Substitutions in an antibody Fv directed at MoaD

The target is molybdenum cofactor biosynthesis protein MoaD from Leptolinea.

Target sequence: MVNINLHAVFSVETGVKKFRLDIPEGTPAGKAILQIVALYPALRKYWITEDNGLSEHVFVVLNGKDIYTYPEGLQTLLTAEDTLDFFSPLAGG

Starting Fv, numbered sequentially along each chain: VH: EVQLVESGGDLVKPGGSLKLSCAASGFTFNHDYMSWVRQTPDKRLEWVATISGKSSLIYYPDTVKGRFTISRDNAKNTLYLQMSSLKSEDTAMYYCTRIPVGIPRLEGVMAYWGQGTSVTVSS VL: NIMMTQSPSSLAVSAGEKVTMNCKSSQSLFYEDLGKNFLAWYQQKPGQSPKLLIYWASTRYSGVPDRFTGSGSGTDFTLTISSVQTEDLAVYYCHQSFAGDAQTFGGGTKLEIK

Co-folded model of the target and the binder:
């Protein structure tokens, strides 16, 4: 189980702030993101580009660190009780 | 070692144009946000522009919007600022800044600054 | 736009003294979803580019000496230097990025060493 937190517009669009994702140990973060979008299709327009990459309109934070600080980026393997936070690029306003 | 080296500053007349460059080295350029910040002769600091790693998010303050264009060439590890319709108020030292990946990236924290390039707009 | 007001505009102290300088914002800089204030402090020594000291109001950037302490929340922020060194001669700027498309700096506090 991985802990998922949706912030700002992402929680508004889905109606969900927090949930647990049931995924196998060692699932890459990028695949977990696709499974979240499958559960909440409203996120696709924000998170997924036309070429099926990750949009810059979302910051992916794994255990308090931007996913791109990890050497493998989106290929970083998730473990039980990891936390993924999803933030909008503009915090204030 | 992270290095940011600005170039292209010059003396220009009002209404003129100028393109600034920033050569980046010592880090992976592709994911970092980059910004331009200027320092006017009275030593005030003014944020000028921010660009995301893939150039899909670009922000300007109202003072330069429509006149300045930030861009990047990730293959060349180079950041640009195209300035047009220059005014005397644009006279400043222009700094290239790096917003590295991580939580500070969301906050827009400018962890690295170049040495600056000087722009003077005078008749 | 969020106005950033720094005080004092300048001060002079002897080495070893404690220094406190203030930054006020016209709006709260606290981002509830992260629990952080989007306030940073920069140091600019004579003839040099600005350098990051503090982010999130109170987090020291890597390599910043322990004598630099950031504090405050919301609209009122403080930078404290517990025992000023001669190399701390600089102008100190606060910066908000809470409005990421309308970022602003304070006017600076010039610190001189007697």
């Amino acid at each position: 189980m991985v802990n998922i937190n949706l912030h700002a517009v992402f929680s508004v669009e889905t109606g969900v702030k927090k949930f647990r994702l049931d995924i196998p140990e060692g699932t890459p973060a990028g695949k977990a993101i696709l499974q979240i979008v499958a559960l909440y299709p409203a996120l696709r327009k924000y998170w997924i580009t036309e070429d099926n990459g990750l949009s810059e309109h979302v910051f992916v934070v794994l255990n308090g660190k931007d996913i791109y600080t990890y050497p493998e980026g989106l290929q970083t393997l998730l473990t039980a009780e990891d936390t993924l936070d999803f933030f909008s690029p503009l915090a204030g306003g | 070692e992270v290095q940011l080296v600005e170039s292209g500053g010059d003396l220009v007349k009002p209404g003129g144009s100028l393109k600034l460059s920033c050569a980046a080295s010592g880090f992976t350029f592709n994911h970092d946000y980059m910004s331009w910040v200027r320092q006017t002769p009275d030593k005030r600091l003014e944020w000028v522009a921010t660009i995301s790693g893939k150039s899909s998010l670009i922000y300007y303050p109202d003072t330069v919007k429509g006149r300045f264009t930030i861009s990047r060439d990730n293959a060349k590890n180079t950041l640009y600022l195209q300035m047009s319709s220059l005014k005397s108020e644009d006279t400043a030292m222009y700094y290239c800044t790096r917003i590295p990946v991580g939580i500070p990236r969301l906050e827009g924290v400018m962890a690295y600054w170049g040495q600056g390039t000087s722009v003077t707009v005078s008749s | 736009n969020i106005m950033m007001t720094q005080s004092p505009s300048s001060l002079a102290v002897s080495a070893g003294e404690k220094v406190t300088m203030n930054c006020k914002s016209s709006q709260s800089l606290f981002y509830e979803d992260l629990g952080k204030n989007f306030l940073a402090w920069y140091q600019q020594k004579p003839g040099q580019s600005p350098k990051l000291l503090i982010y999130w109001a109170s987090t020291r950037y890597s390599g910043v000496p322990d004598r630099f302490t950031g504090s405050g929340s919301g609209t009122d922020f403080t930078l404290t230097i517990s025992s000023v060194q001669t190399e701390d001669l600089a102008v100190y700027y606060c910066h908000q990025s809470f409005a990421g498309d309308a970022q602003t700096f304070g006017g600076g506090t010039k610190l001189e060493i007697k």

Every structure and binding effect described here is a computational prediction, not a measurement.

1. We begin with asparagine in place of VH Leu57, which rests against target Glu56, His57 and Pro89, and lysine in place of VL Tyr31, which touches target Ala91. The variant is predicted to bind more weakly than the starting design, our incumbent. Asn57 hydrogen-bonds to target Glu56 and His57, but Lys31 only grazes Ala91, and VL Phe98 loses its hold on target Gly92. The new polar contacts probably fail to repay the lost packing.

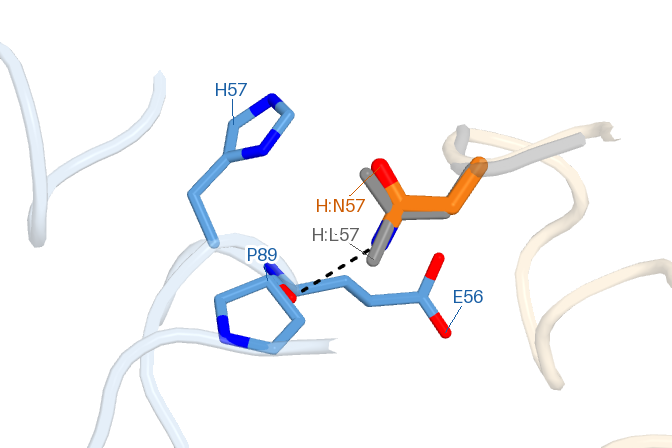
Asparagine in place of VH Leu57 beside target Glu56, His57 and Pro89, with the old side chain gray, the new one orange and target residues blue. Each close-up shows one of several predicted models, with close polar atoms joined by dashes; only those that persist from model to model count as bonds in the text.

2. Asparagine in place of VH Leu57 returns, now with histidine in place of VH Lys54, which lies against target Glu56 and bonds to it through the backbone. Predicted affinity is much lower. No reliable pose emerges, so contacts cannot explain this, though both losses so far involve removing Leu57.

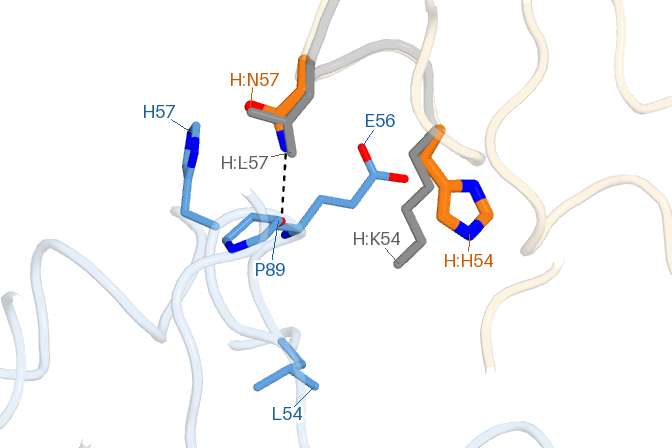
Asparagine and histidine in place of VH Leu57 and Lys54, near target Leu54, Glu56, His57 and Pro89.

3. Next comes aspartate in place of VH Gly102, which grazes target Thr69, and phenylalanine in place of VH Leu106, which contacts target Phe59, Phe87 and Pro89. The modelled interaction is about the same, and the incumbent stays. Asp102 remains peripheral, while Phe106 keeps Phe59 and Pro89, suggesting that another large hydrophobic residue can serve here.

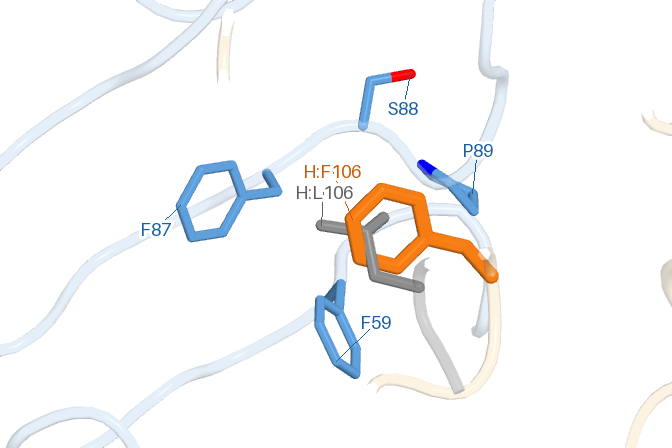
Phenylalanine in place of VH Leu106, with target Phe59, Phe87 and Pro89.

4. This trial puts phenylalanine in place of VH His31, which leans on target Tyr68, and glutamine in place of VL Tyr31, the neighbour of target Ala91. The modelled interaction gets weaker. Without a dependable structure, lost aromatic packing against Ala91 is only a guess at the cause.

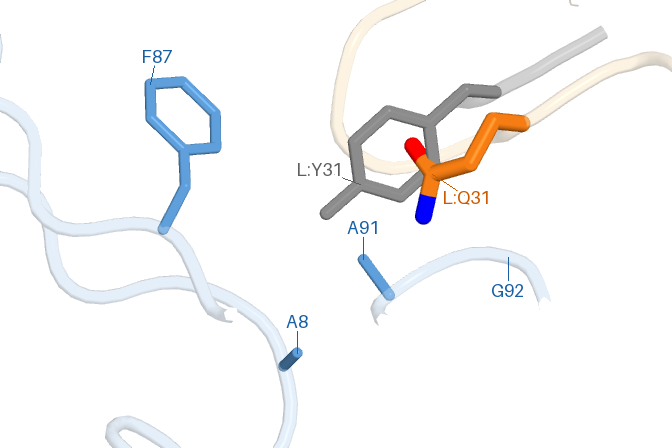
Glutamine in place of VL Tyr31, near target Ala91 and Gly92.

5. Phenylalanine in place of VH Leu106 now accompanies glutamate in place of VL Asp33, which touches target His7 and hydrogen-bonds to the backbone of target Ala8. Predicted affinity hardly moves, and neither substitution is kept. Glu33 preserves those contacts, so a longer acid seems acceptable. Phe106 retains only target Phe59, and the backbone bond between VL Phe98 and target Gly92 disappears.

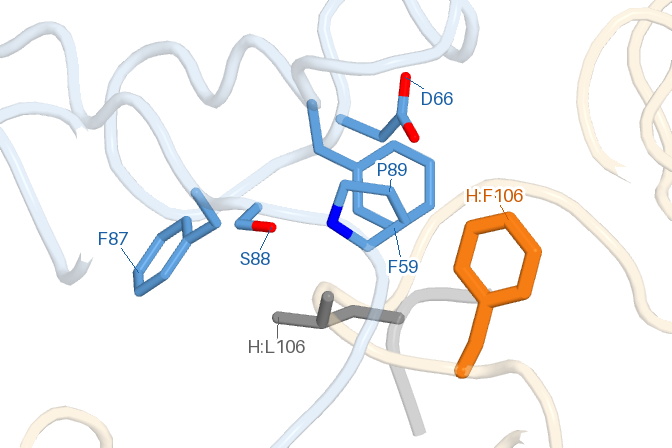
Phenylalanine in place of VH Leu106, among target Phe59, Asp66, Phe87 and Pro89.

6. Here we have arginine in place of VL Tyr31, beside target Ala91, and threonine in place of VL Phe98, which lies against target Gly92 and shares a backbone hydrogen bond with it. The variant is predicted to bind about as tightly as the incumbent, which stands. Thr98 merely brushes Ala91, but Arg31 bonds to the backbone of target Ser88, perhaps offsetting that loss.

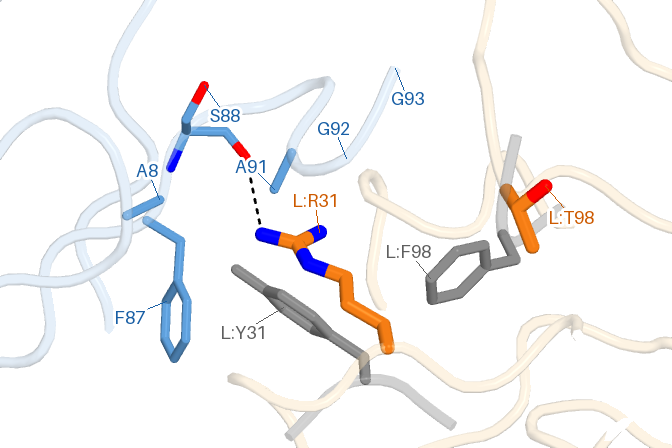
Arginine and threonine in place of VL Tyr31 and Phe98, near target Ser88, Ala91 and Gly92.

7. Now take arginine in place of VH His31, against target Tyr68, and proline in place of VH Ser52, which hydrogen-bonds to target Glu56. The modelled interaction gets far weaker, and the pose is uncertain. Proline lacks serine's hydroxyl and may distort the loop holding Glu56, although the arginine could also contribute.

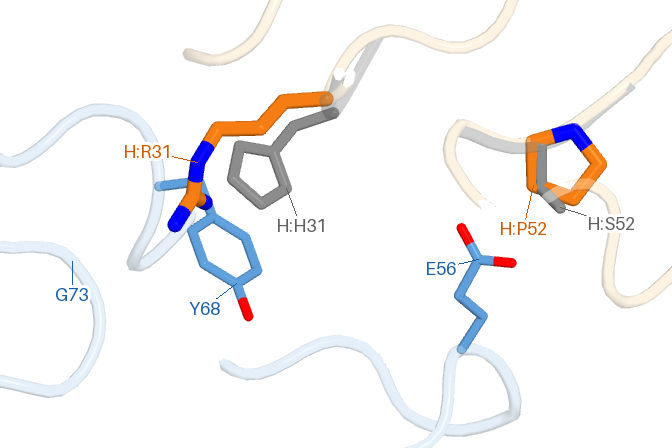
Arginine and proline in place of VH His31 and Ser52, overlaid on the incumbent's pose beside target Glu56 and Tyr68.

8. Consider glycine in place of VH Ser55 and isoleucine in place of VL Asp101, where the old residues only skim target Glu56 and Leu90, respectively. This design is predicted to bind more tightly and becomes the incumbent, carrying both substitutions forward. Gly55 stays marginal, while Ile101 settles against Leu90. A hydrophobic partner plausibly suits that leucine better than an acid does, though the glycine's share is unknown. The gain comes even as VH Leu106 leaves target Pro89 and VL Phe98 loses its bond to target Gly92.

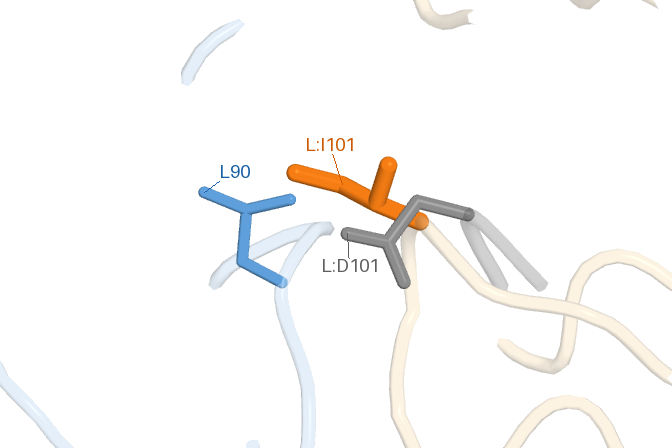
Isoleucine in place of VL Asp101, beside target Leu90.

9. We turn to threonine in place of VH Val101, now lightly touching target Asp66 and Thr69, and tryptophan in place of VH Arg105, which lies on target Phe59 and forms a salt bridge with Asp66. Predicted affinity is far lower. There is no trustworthy pose, but a bulky, neutral tryptophan cannot supply the salt bridge, which may be the cost.

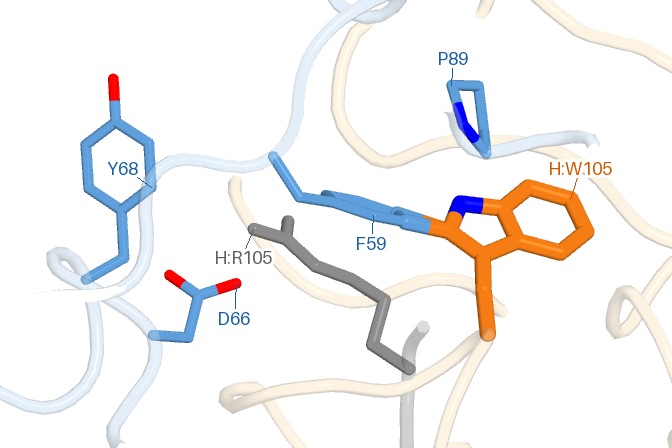
Tryptophan in place of VH Arg105, near target Phe59, Asp66 and Tyr68.

10. The next pair is tyrosine in place of VL Leu34, which contacts target Phe87, and threonine in place of VL Ala99, which scarcely reaches target Ala91. The variant is predicted to bind more weakly. Tyr34 still meets Phe87, and Thr99 grazes target Pro89. VL Phe38 loses Ala91 while other contacts form, including VL Phe98 with that same alanine, so the contacts offer no clear explanation.

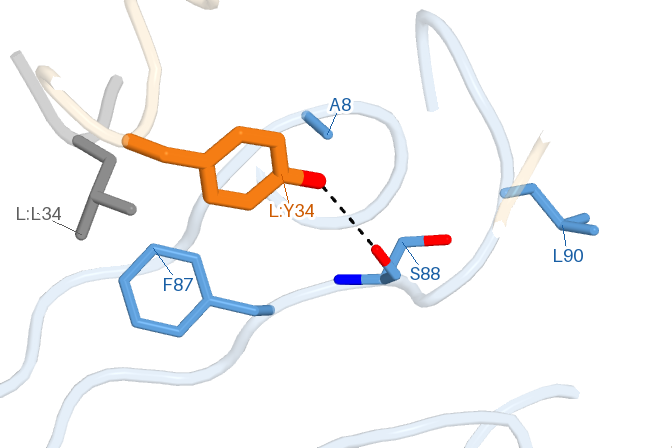
Tyrosine in place of VL Leu34, with target Ala8, Phe87, Ser88 and Leu90.

11. Phenylalanine in place of VH His31, against target Tyr68, is joined by leucine in place of VL Ala99, at the edge of target Ala91. Predicted affinity is lower. Phe31 keeps Tyr68 and Leu99 reaches target Phe59, but VL Asp33 loses its bond to target Ala8, and VL Phe38 leaves Ala91. Both larger residues tried at VL position 99 coincide with that Phe38 loss, hinting that bulk displaces neighbouring contacts.

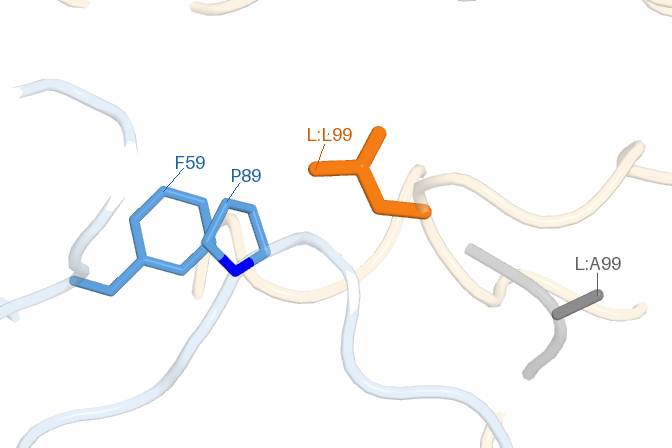
Leucine in place of VL Ala99 near target Phe59 and Pro89, with the incumbent overlaid on the new pose.

12. This trial has aspartate in place of VH Ser52, a hydrogen-bond partner of target Glu56, and valine in place of VH Leu106, which rests on target Phe59 and Phe87. The modelled interaction gets much weaker, with no credible pose. Aspartate may repel Glu56, and valine may be too short to reach the aromatic rings.

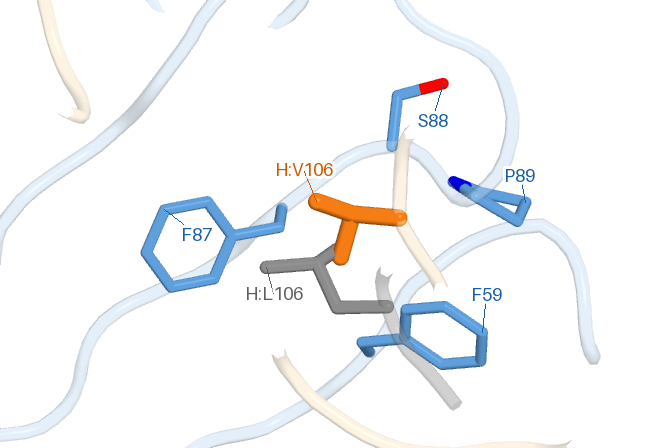
Valine in place of VH Leu106, near target Phe59, Phe87 and Pro89.

13. Next is proline in place of VH Gly55, which skims target Glu56, and isoleucine in place of VL Tyr31, now against target Ala91 and Gly92. The design is predicted to bind far more weakly, and its placement is unresolved. Proline could strain the loop around Glu56, while isoleucine may fit poorly where a flat ring sits.

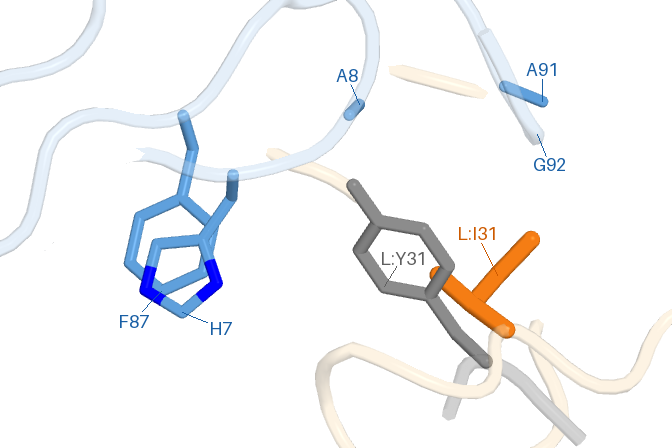
Isoleucine in place of VL Tyr31, near target Phe87, Ala91 and Gly92.

14. Now we put aspartate in place of VH Tyr33 and glycine in place of VH Arg105. Both old residues press on target Phe59, and the arginine also pairs with target Asp66. Predicted affinity is sharply lower. No firm pose is available, but uncovering Phe59 and removing the salt bridge are likely reasons.

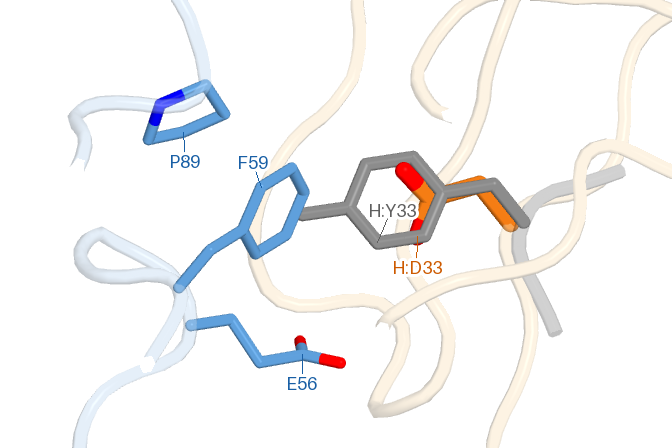
Aspartate in place of VH Tyr33, overlaid on the incumbent's pose near target Glu56, Phe59 and Pro89.

15. Take asparagine in place of VH Gly102, which brushes target Asp66 and Thr69, and serine in place of VH Glu107, which has no lasting target contact. The modelled interaction gets much stronger, and both substitutions pass into the new incumbent. Asn102 only grazes Thr69 and Ser107 makes no stable contact, so their own contacts do not explain it. Elsewhere, VH Val101 settles against Asp66 and VL Phe98 regains its backbone bond to target Gly92. The pair may reshape the loop or ease repulsion from the target's acids.

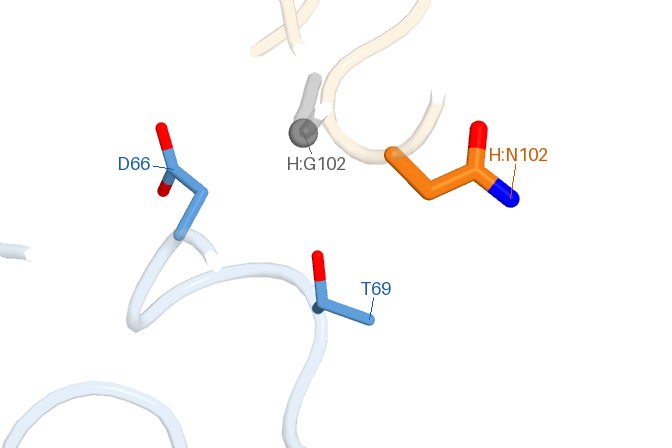
Asparagine in place of VH Gly102, beside target Asp66 and Thr69.

16. Here asparagine in place of VH His31, on target Tyr68, comes with lysine in place of VH Ser52, bonded to target Glu56. The variant is predicted to bind much more weakly and has no reliable pose. Lysine's charge complements Glu56, yet it fares like proline and aspartate, suggesting that this position needs serine's small size and hydroxyl.

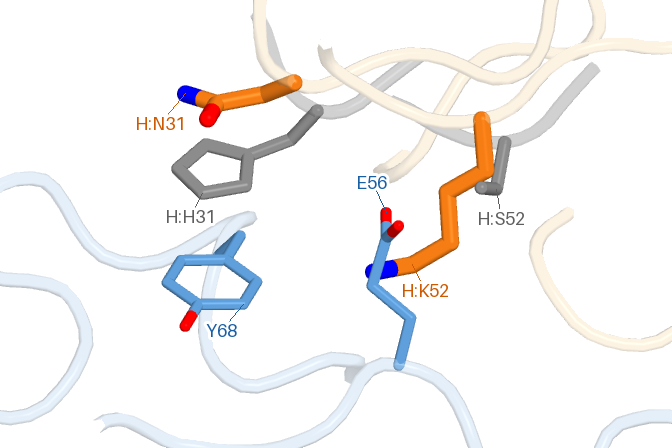
Lysine and asparagine in place of VH Ser52 and His31, overlaid on the incumbent's pose beside target Glu56 and Tyr68.

The best design is that of trial 15, with much higher predicted affinity than the start. It carries VH Gly55, Asn102 and Ser107, together with VL Ile101.

Final sequence: VH: EVQLVESGGDLVKPGGSLKLSCAASGFTFNHDYMSWVRQTPDKRLEWVATISGKGSLIYYPDTVKGRFTISRDNAKNTLYLQMSSLKSEDTAMYYCTRIPVNIPRLSGVMAYWGQGTSVTVSS VL: NIMMTQSPSSLAVSAGEKVTMNCKSSQSLFYEDLGKNFLAWYQQKPGQSPKLLIYWASTRYSGVPDRFTGSGSGTDFTLTISSVQTEDLAVYYCHQSFAGIAQTFGGGTKLEIK

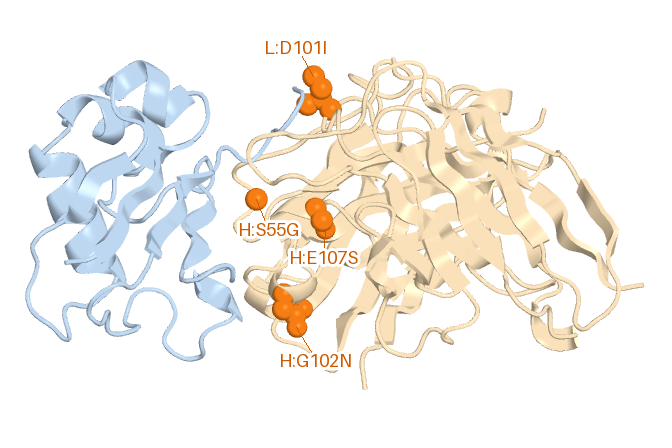
The whole final complex, with the target pale blue, the binder pale orange and side chains that differ from the start as orange spheres.

So what does this target want? Because the substitutions come in pairs, single-position lessons are inferences. The predictions favor a hydrogen-bonding cradle for target Glu56, built from VH Ser52, Gly53, Lys54 and Ser56, with hydrophobic VH Leu57 alongside. They favor covering target Phe59 with VH Tyr33, Arg105 and a large hydrophobic residue at VH position 106, while the arginine pairs with target Asp66 and VH His31 meets target Tyr68.

Along the target's tail, they favor nonpolar packing: VL Leu34 on Phe87, VH Tyr59 and VL Ile101 on Leu90, VL Tyr31 and Phe38 on Ala91, and VL Phe98 on Gly92. They also favor the neutral, polar pair at VH positions 102 and 107, despite little direct contact. They argue against replacing VH Ser52, Leu57 or Arg105, putting proline in the loop around target Glu56, or enlarging VL Ala99.